User: The target is small ribosomal subunit protein uS19.

Target sequence: MAEEVELRQQHYRGKTLEELQELSVREVAQFLPSRARRTVLRNFEKVEKFLQRCEKKWQRNKDVRTHLRDMVIMPKLVGKKIYVHNGKNFQEVNVTIEMIGHRLGEFAPTRGKVSHGKAGVGATRGTRAQKK

Starting minibinder: SSERARRLAPYVRRHRRELREARARSGTFDGAFPIGRRLRAEVPDAEDRLWLHEQFMQVIREEIAEYLRRQQ

Predicted starting complex, target first:
Amino acid sequence: MAEEVELRQQHYRGKTLEELQELSVREVAQFLPSRARRTVLRNFEKVEKFLQRCEKKWQRNKDVRTHLRDMVIMPKLVGKKIYVHNGKNFQEVNVTIEMIGHRLGEFAPTRGKVSHGKAGVGATRGTRAQKK
Amino acid sequence: SSERARRLAPYVRRHRRELREARARSGTFDGAFPIGRRLRAEVPDAEDRLWLHEQFMQVIREEIAEYLRRQQ
């Protein structure tokens, strides 16, 4: 809604982004909602490897592309751009602080079953140029 | 320095105590950073606040590590 006006959300559940970014994956998990916490703790090595790949890619000025739609978004990804596969293409996801704890795939939607134009209508809400 | 550590040790002890109390009440680490910010706000010197931030981060890491160790 007013996302372009309120881009700098500096707190996640009472913690600043800087505070969360100083923590390891297992430590960060303790500050996530219980479902995300459980997922991250069970898969912390996979999450760590993903973060390492991202950091290496970004140090080399390369884009991160991934099929890992179920990856939990960690604080170190905030402010970064990740291309997430949606079944057809890699969709650009600009990670914000509000996305922490969610999964990458939530922001690169595939076609939904109730998408008889409903899910896509908002994207085409631009303007019918017919009128002025 | 060792002088700063002695002078500010009460703040580090307060942080650990309050974090443990908050965890006992809530079962979460949600209070860990707000407690630290409040305690640092009591200290006027910027270098002391930076030093305390580092110590509070270490306290948080230690408490989480202990928690995770006990769950194994």
């Amino acid at each position: 809604m007013a996302e372009e006006v309120e881009l700098r959300q500096q707190h996640y559940r009472g913690k600043t982004l800087e505070e969360l970014q100083e923590l390891s994956v297992r430590e960060v998990a303790q500050f996530l909602p219980s479902r995300a916490r459980r997922t991250v703790l069970r898969n912390f090595e996979k999450v760590e490897k993903f973060l390492q790949r991202c950091e290496k890619k970004w140090q080399r000025n390369k884009d991160v592309r991934t099929h890992l739609r179920d990856m939990v978004i960690m604080p170190k990804l905030v402010g970064k751009k990740i291309y997430v596969h949606n079944g057809k293409n890699f969709q650009e996801v600009n990670v914000t602080i509000e996305m922490i704890g969610h999964r990458l795939g939530e922001f690169a939607p595939t076609r939904g079953k109730v998408s008889h134009g409903k899910a896509g209508v908002g994207a085409t809400r631009g303007t019918r140029a017919q009128k002025k | 320095s060792s002088e700063r550590a002695r002078r500010l040790a009460p703040y580090v002890r307060r942080h650990r105590r309050e974090l443990r109390e908050a965890r006992a009440r809530s079962g979460t680490f949600d209070g860990a950073f707000p407690i630290g910010r409040r305690l640092r706000a009591e200290v006027p010197d910027a270098e002391d606040r930076l030093w305390l931030h580092e110590q509070f981060m270490q306290v948080i890491r230690e408490e989480i590590a202990e928690y995770l160790r006990r769950q194994q």

Advisor: All structures and outcomes here are computed predictions, and none has been measured.

User: The first candidate is G31->P + E54->R, in the binder's second and third helices. Neither original residue keeps a contact with the target. How does it do?

Advisor: It ranks worse than the starting design, which remains the template. The candidate has no reliable placement on the target, and contacts alone cannot say which swap is responsible.

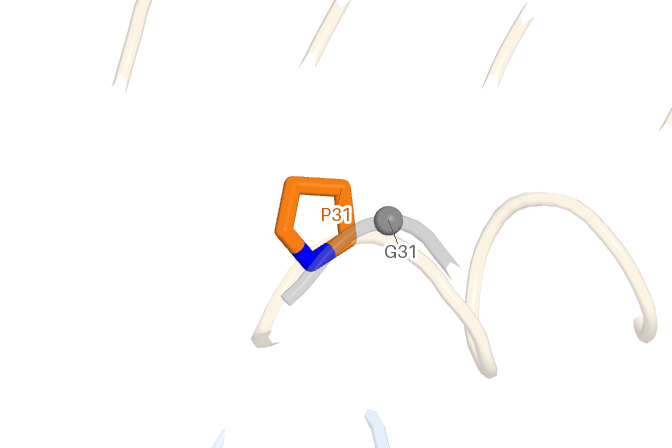
G31->P is shown with no target residue near enough to draw; close-ups use gray for the old side chain, orange for the new and blue for the target. Here and below, any dashes link polar atoms that lie close in one sampled model; the text follows the consensus of the predictions, so the two can differ.

User: What about P34->S? This proline in the second helix just grazes target G14.

Advisor: That ranks far worse, and the binder's position becomes uncertain. So light a contact hardly explains the drop. Serine frees the backbone, which may matter in this particular sequence.

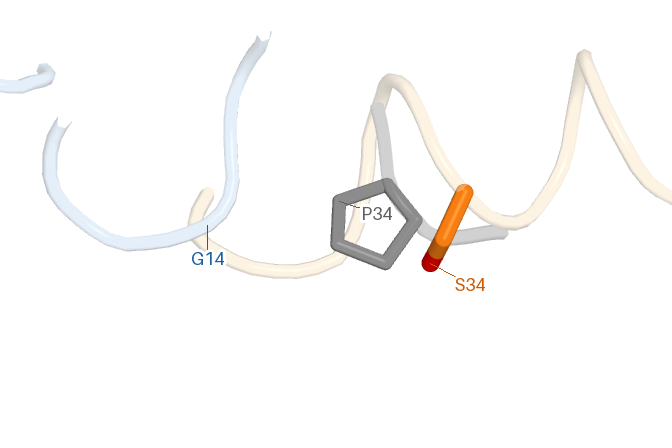
P34->S is shown near target G14.

User: Take L50->A + Y67->L, both in the third helix. L50 has no lasting target contact, while Y67 rests against target Q30.

Advisor: The pair ranks far worse, with no dependable bound arrangement. Both side chains shrink and an aromatic ring leaves Q30, but their effects cannot be separated.

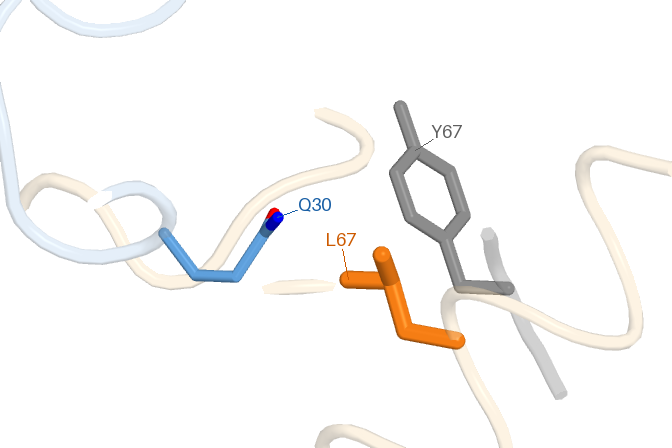
Y67->L is shown beside target Q30.

User: And G31->P + Y67->L, replacing the noncontacting glycine and the tyrosine on target Q30?

Advisor: This also ranks far worse, and there is no trustworthy complex to inspect. Either swap, or their combination, could be the cause.

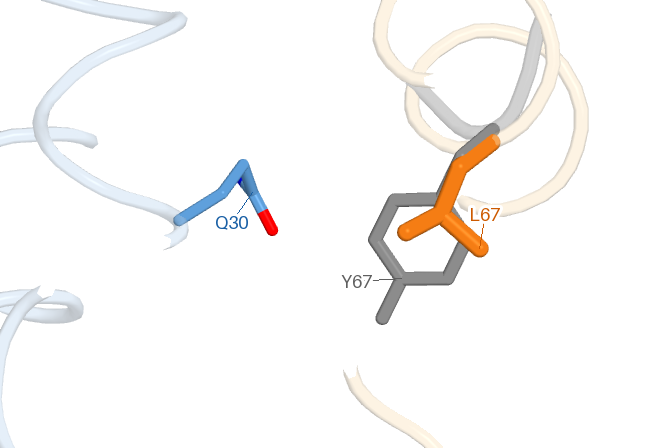
Y67->L is overlaid on the template's pose, beside target Q30.

User: Next is P34->E + R40->M + Y67->H + L68->A. On the target, P34 brushes G14, R40 forms a salt bridge with E19, Y67 lies against Q30 and L68 against R26.

Advisor: Together they rank far worse, leaving the docking unresolved. Methionine cannot form the salt bridge, and alanine has much less reach than leucine. Those are plausible costs, though no swap is isolated.

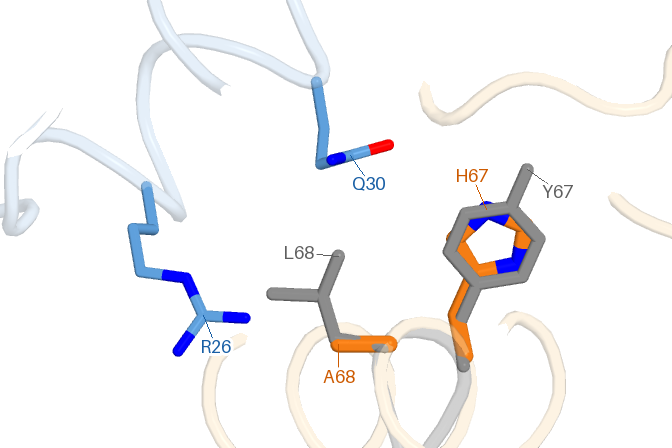
Y67->H and L68->A are overlaid on the template's pose, with target R26 and Q30.

User: How does D30->E fare? This aspartate, in the loop before the second helix, makes a salt bridge with target K15.

Advisor: It ranks far worse despite keeping the charge, and no convincing pose emerges. The extra methylene may misplace the carboxylate. Aspartate is also good at capping the start of a helix, so length could matter for the binder's own shape.

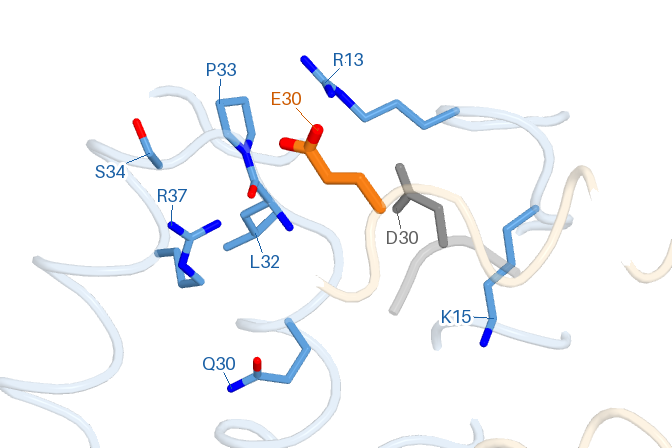
D30->E is shown with target R13, K15, Q30, L32, P33, S34 and R37.

User: What does G31->P do alone? The glycine opens the second helix without holding on to the target.

Advisor: On this template it ranks far worse, with no settled binding position. Contacts give no explanation, though proline may restrict the backbone in a way this sequence accommodates poorly.

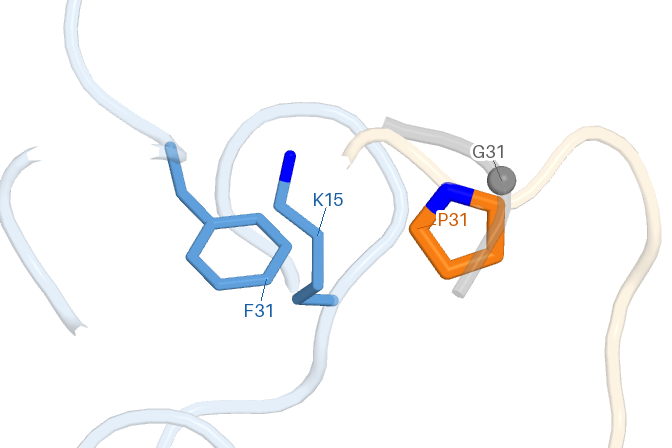
G31->P is overlaid on the template's pose, near target K15 and F31.

User: Consider P34->S + Y67->L, changing the residues that skim target G14 and lean on target Q30.

Advisor: The candidate ranks worse, so the starting design is still the template. Its placement is uncertain too. The drop is smaller than with P34->S alone, a hint that these effects do not simply add.

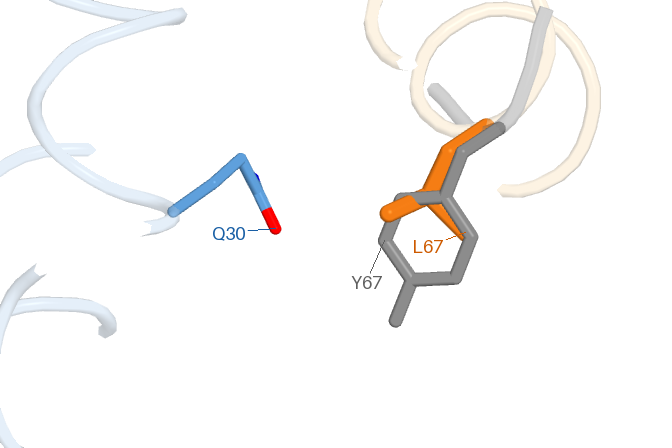
Y67->L is shown next to target Q30.

User: What happens with H15->F + G36->A + Q55->G + Y67->L? The first three sit in the first, second and third helices respectively, without stable target contacts, and Y67 meets target Q30.

Advisor: This ranks better and becomes the template, with all four swaps carried forward. F15, A36 and G55 make no sustained target contact, and L67 only brushes Q30, so new contacts at these sites do not explain the gain. Alanine may steady the second helix and phenylalanine may improve internal packing, but no single swap can take the credit.

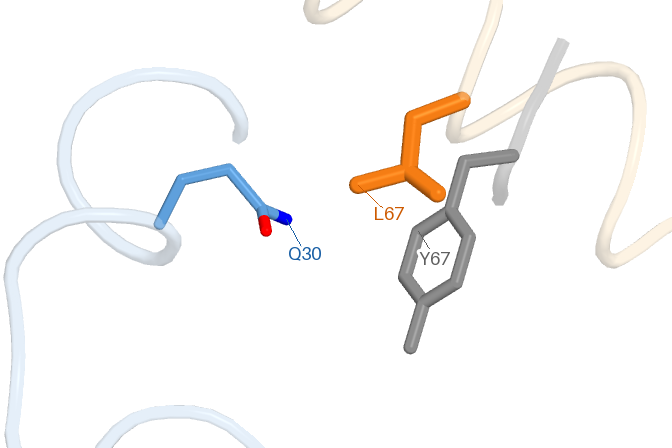
Y67->L is drawn with target Q30.

User: On that template, how about A32->M + R40->L + R61->K + L68->M? A32 sits against target F31, R40 now only grazes target E19, and L68 touches target R26. R61 hydrogen-bonds to the backbone of target E22, and both lies along target E27 and forms a salt bridge with it.

Advisor: The set ranks far worse and cannot be placed reliably. Methionine may crowd F31, and lysine keeps the charge but lacks arginine's broad hydrogen-bonding head. With four swaps at once, these remain guesses.

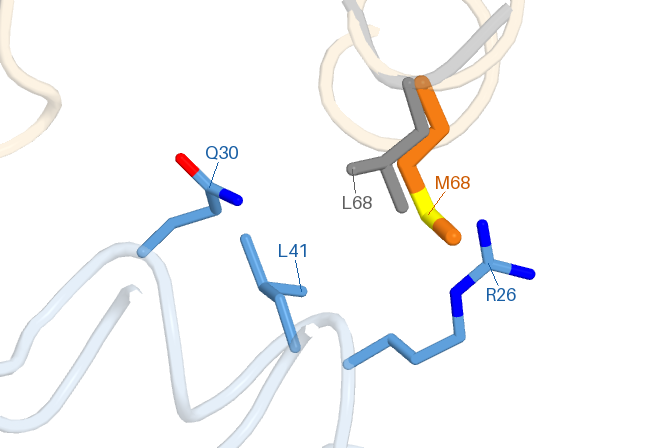
L68->M is overlaid on the template's pose, with target R26, Q30 and L41.

User: And F33->L? This ring in the second helix nestles among target K15, E19, L23 and F31.

Advisor: Leucine ranks far worse, with no credible docking. Being hydrophobic is apparently not enough. A flat ring probably fills the space between L23, F31 and the carbon stretches of K15 and E19 more fully.

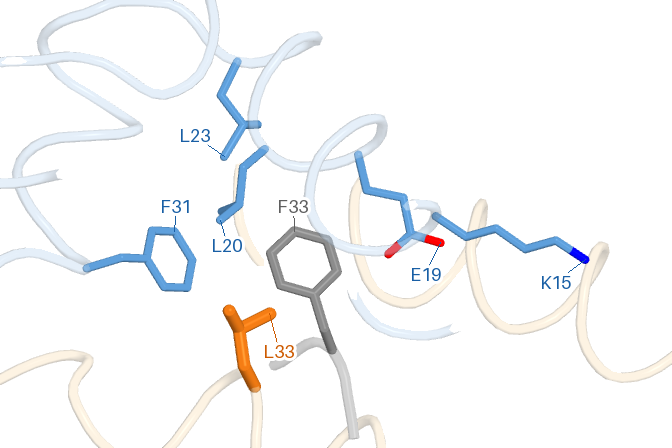
F33->L is shown among target K15, E19, L20, L23 and F31.

User: What of L68->P, late in the third helix, where leucine lies against target R26?

Advisor: It ranks worse, and the template stays. P68 keeps no hold on the target, although binder P34 now rests on target G14 and binder L67 on target Q30. Proline likely disturbs the helix end while giving up leucine's reach, and the added contacts do not seem to compensate.

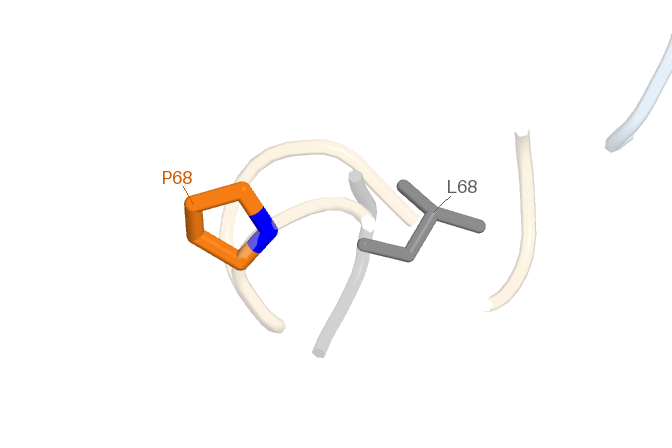
L68->P is shown with the old binder laid onto the new pose and no target residue near enough to draw.

User: How about F33->R, at the ring surrounded by target K15, E19, L23 and F31?

Advisor: Arginine ranks far worse, and the pose is undetermined. It could in principle pair with E19, but it brings a positive charge near K15 and into a largely nonpolar spot. As with leucine, losing the ring is the likely problem.

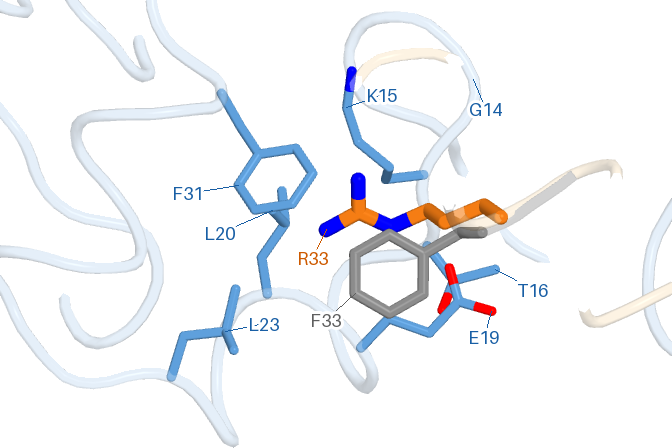
F33->R is overlaid on the template's pose, with target G14, K15, T16, E19, L20, L23 and F31.

User: Now M57->R. This methionine in the third helix presses against target E22 and L23.

Advisor: The result ranks far worse, without a well-defined complex. Even with acidic E22 nearby, the site probably calls for a nonpolar side chain covering L23, where burying a charge would be costly.

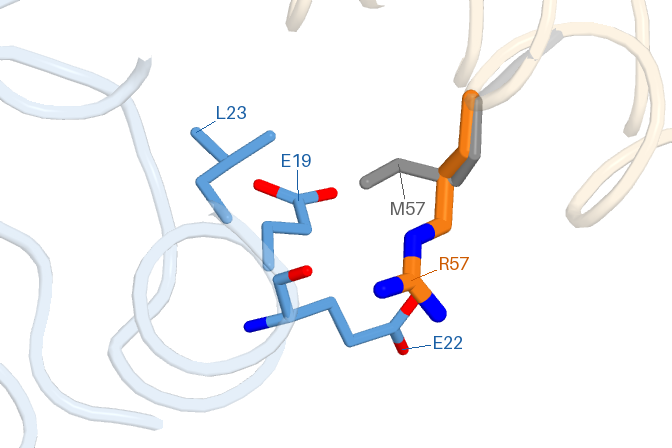
M57->R is overlaid on the template's pose, with target E19, E22 and L23.

User: What does F33->Q do at that same site among target K15, E19, L23 and F31?

Advisor: Glutamine ranks far worse as well and yields no firm placement. Aliphatic, charged and neutral polar replacements all fall short, which points to a need for phenylalanine's size and aromatic face.

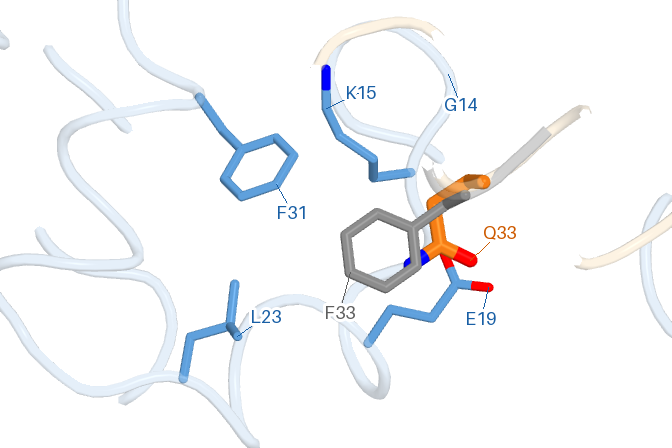
F33->Q is overlaid on the template's pose, with target G14, K15, E19, L23 and F31.

User: Take P34->S + L50->A. P34 lightly touches target G14, and L50 has no persistent target contact.

Advisor: The pair ranks better, and both swaps enter the template. Neither S34 nor A50 holds a target contact, so the interface offers no direct explanation. Each appeared in lower-ranking candidates made from the starting design, suggesting that their value depends on each other or on the surrounding sequence.

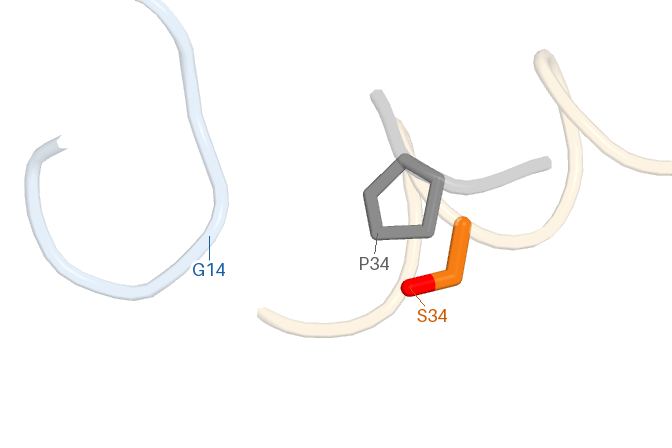
P34->S is drawn near target G14.

User: And G31->P on this template, where the glycine again keeps no contact with the target?

Advisor: Here it ranks better and is kept. P31 makes no lasting contact itself, but its neighbors gain some: binder D30 forms salt bridges with target R13 and K15, and binder A32 settles against target F31. Proline often suits a helix's first turn and may hold these neighbors in place. The same swap ranks far worse on the starting design, so the benefit depends on context, perhaps on proline being gone from position 34.

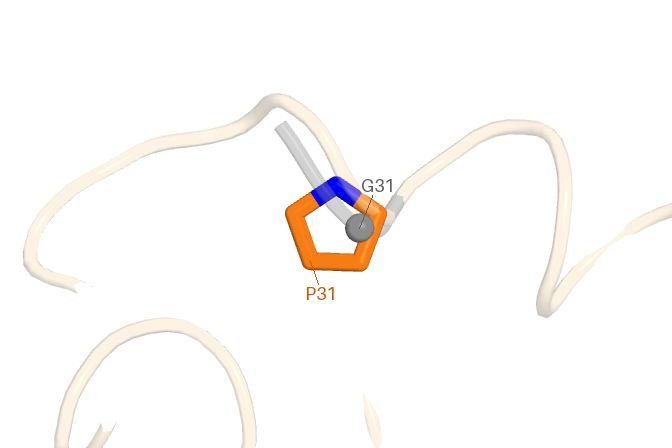
G31->P is shown with no target residue within drawing range.

User: Which design comes out best overall?

Advisor: The one carrying H15->F + G31->P + P34->S + G36->A + L50->A + Q55->G + Y67->L. It ranks far better than the start, and its interface is predicted with confidence.

Final sequence: SSERARRLAPYVRRFRRELREARARSGTFDPAFSIARRLRAEVPDAEDRAWLHEGFMQVIREEIAELLRRQQ

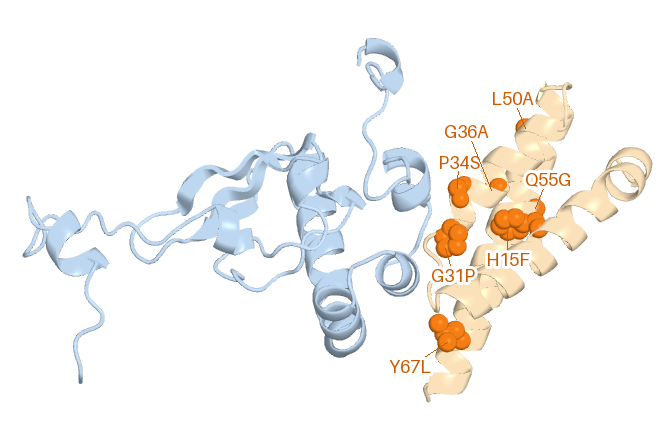
The final complex shows the target in pale blue, the binder in pale orange and the side chains that differ from the start as orange spheres.

User: So what does this target want from a binder?

Advisor: The predictions favor nonpolar cover over target L23 and F31. Binder F33 reaches both and should stay aromatic, while M57 covers target E22 and L23 and is best left nonpolar. Binder F29 and small A32 add packing against target F31, and I64 lies against target E27 and Q30. Binder L68 reaches target R26 and L41, where leucine is preferred to proline.

Around that patch, the predictions favor matched charges and hydrogen bonds. A short acidic side chain at binder position 30 meets target R13 and K15. Binder R37 pairs with target E19 and the G14 backbone, H53 hydrogen-bonds to target E22, and R61 engages target E27 and the E22 backbone. Of these, only D30 is tested alone, so the others rest on their modelled contacts.

The swaps to avoid are leucine, arginine or glutamine at binder position 33, arginine at 57, glutamate at 30 and proline at 68. All the retained swaps lie at the edge of the interface or away from it, and several rank better only in certain combinations. The predictions therefore favor preserving the central contacts and judging each supporting swap in the sequence that will carry it.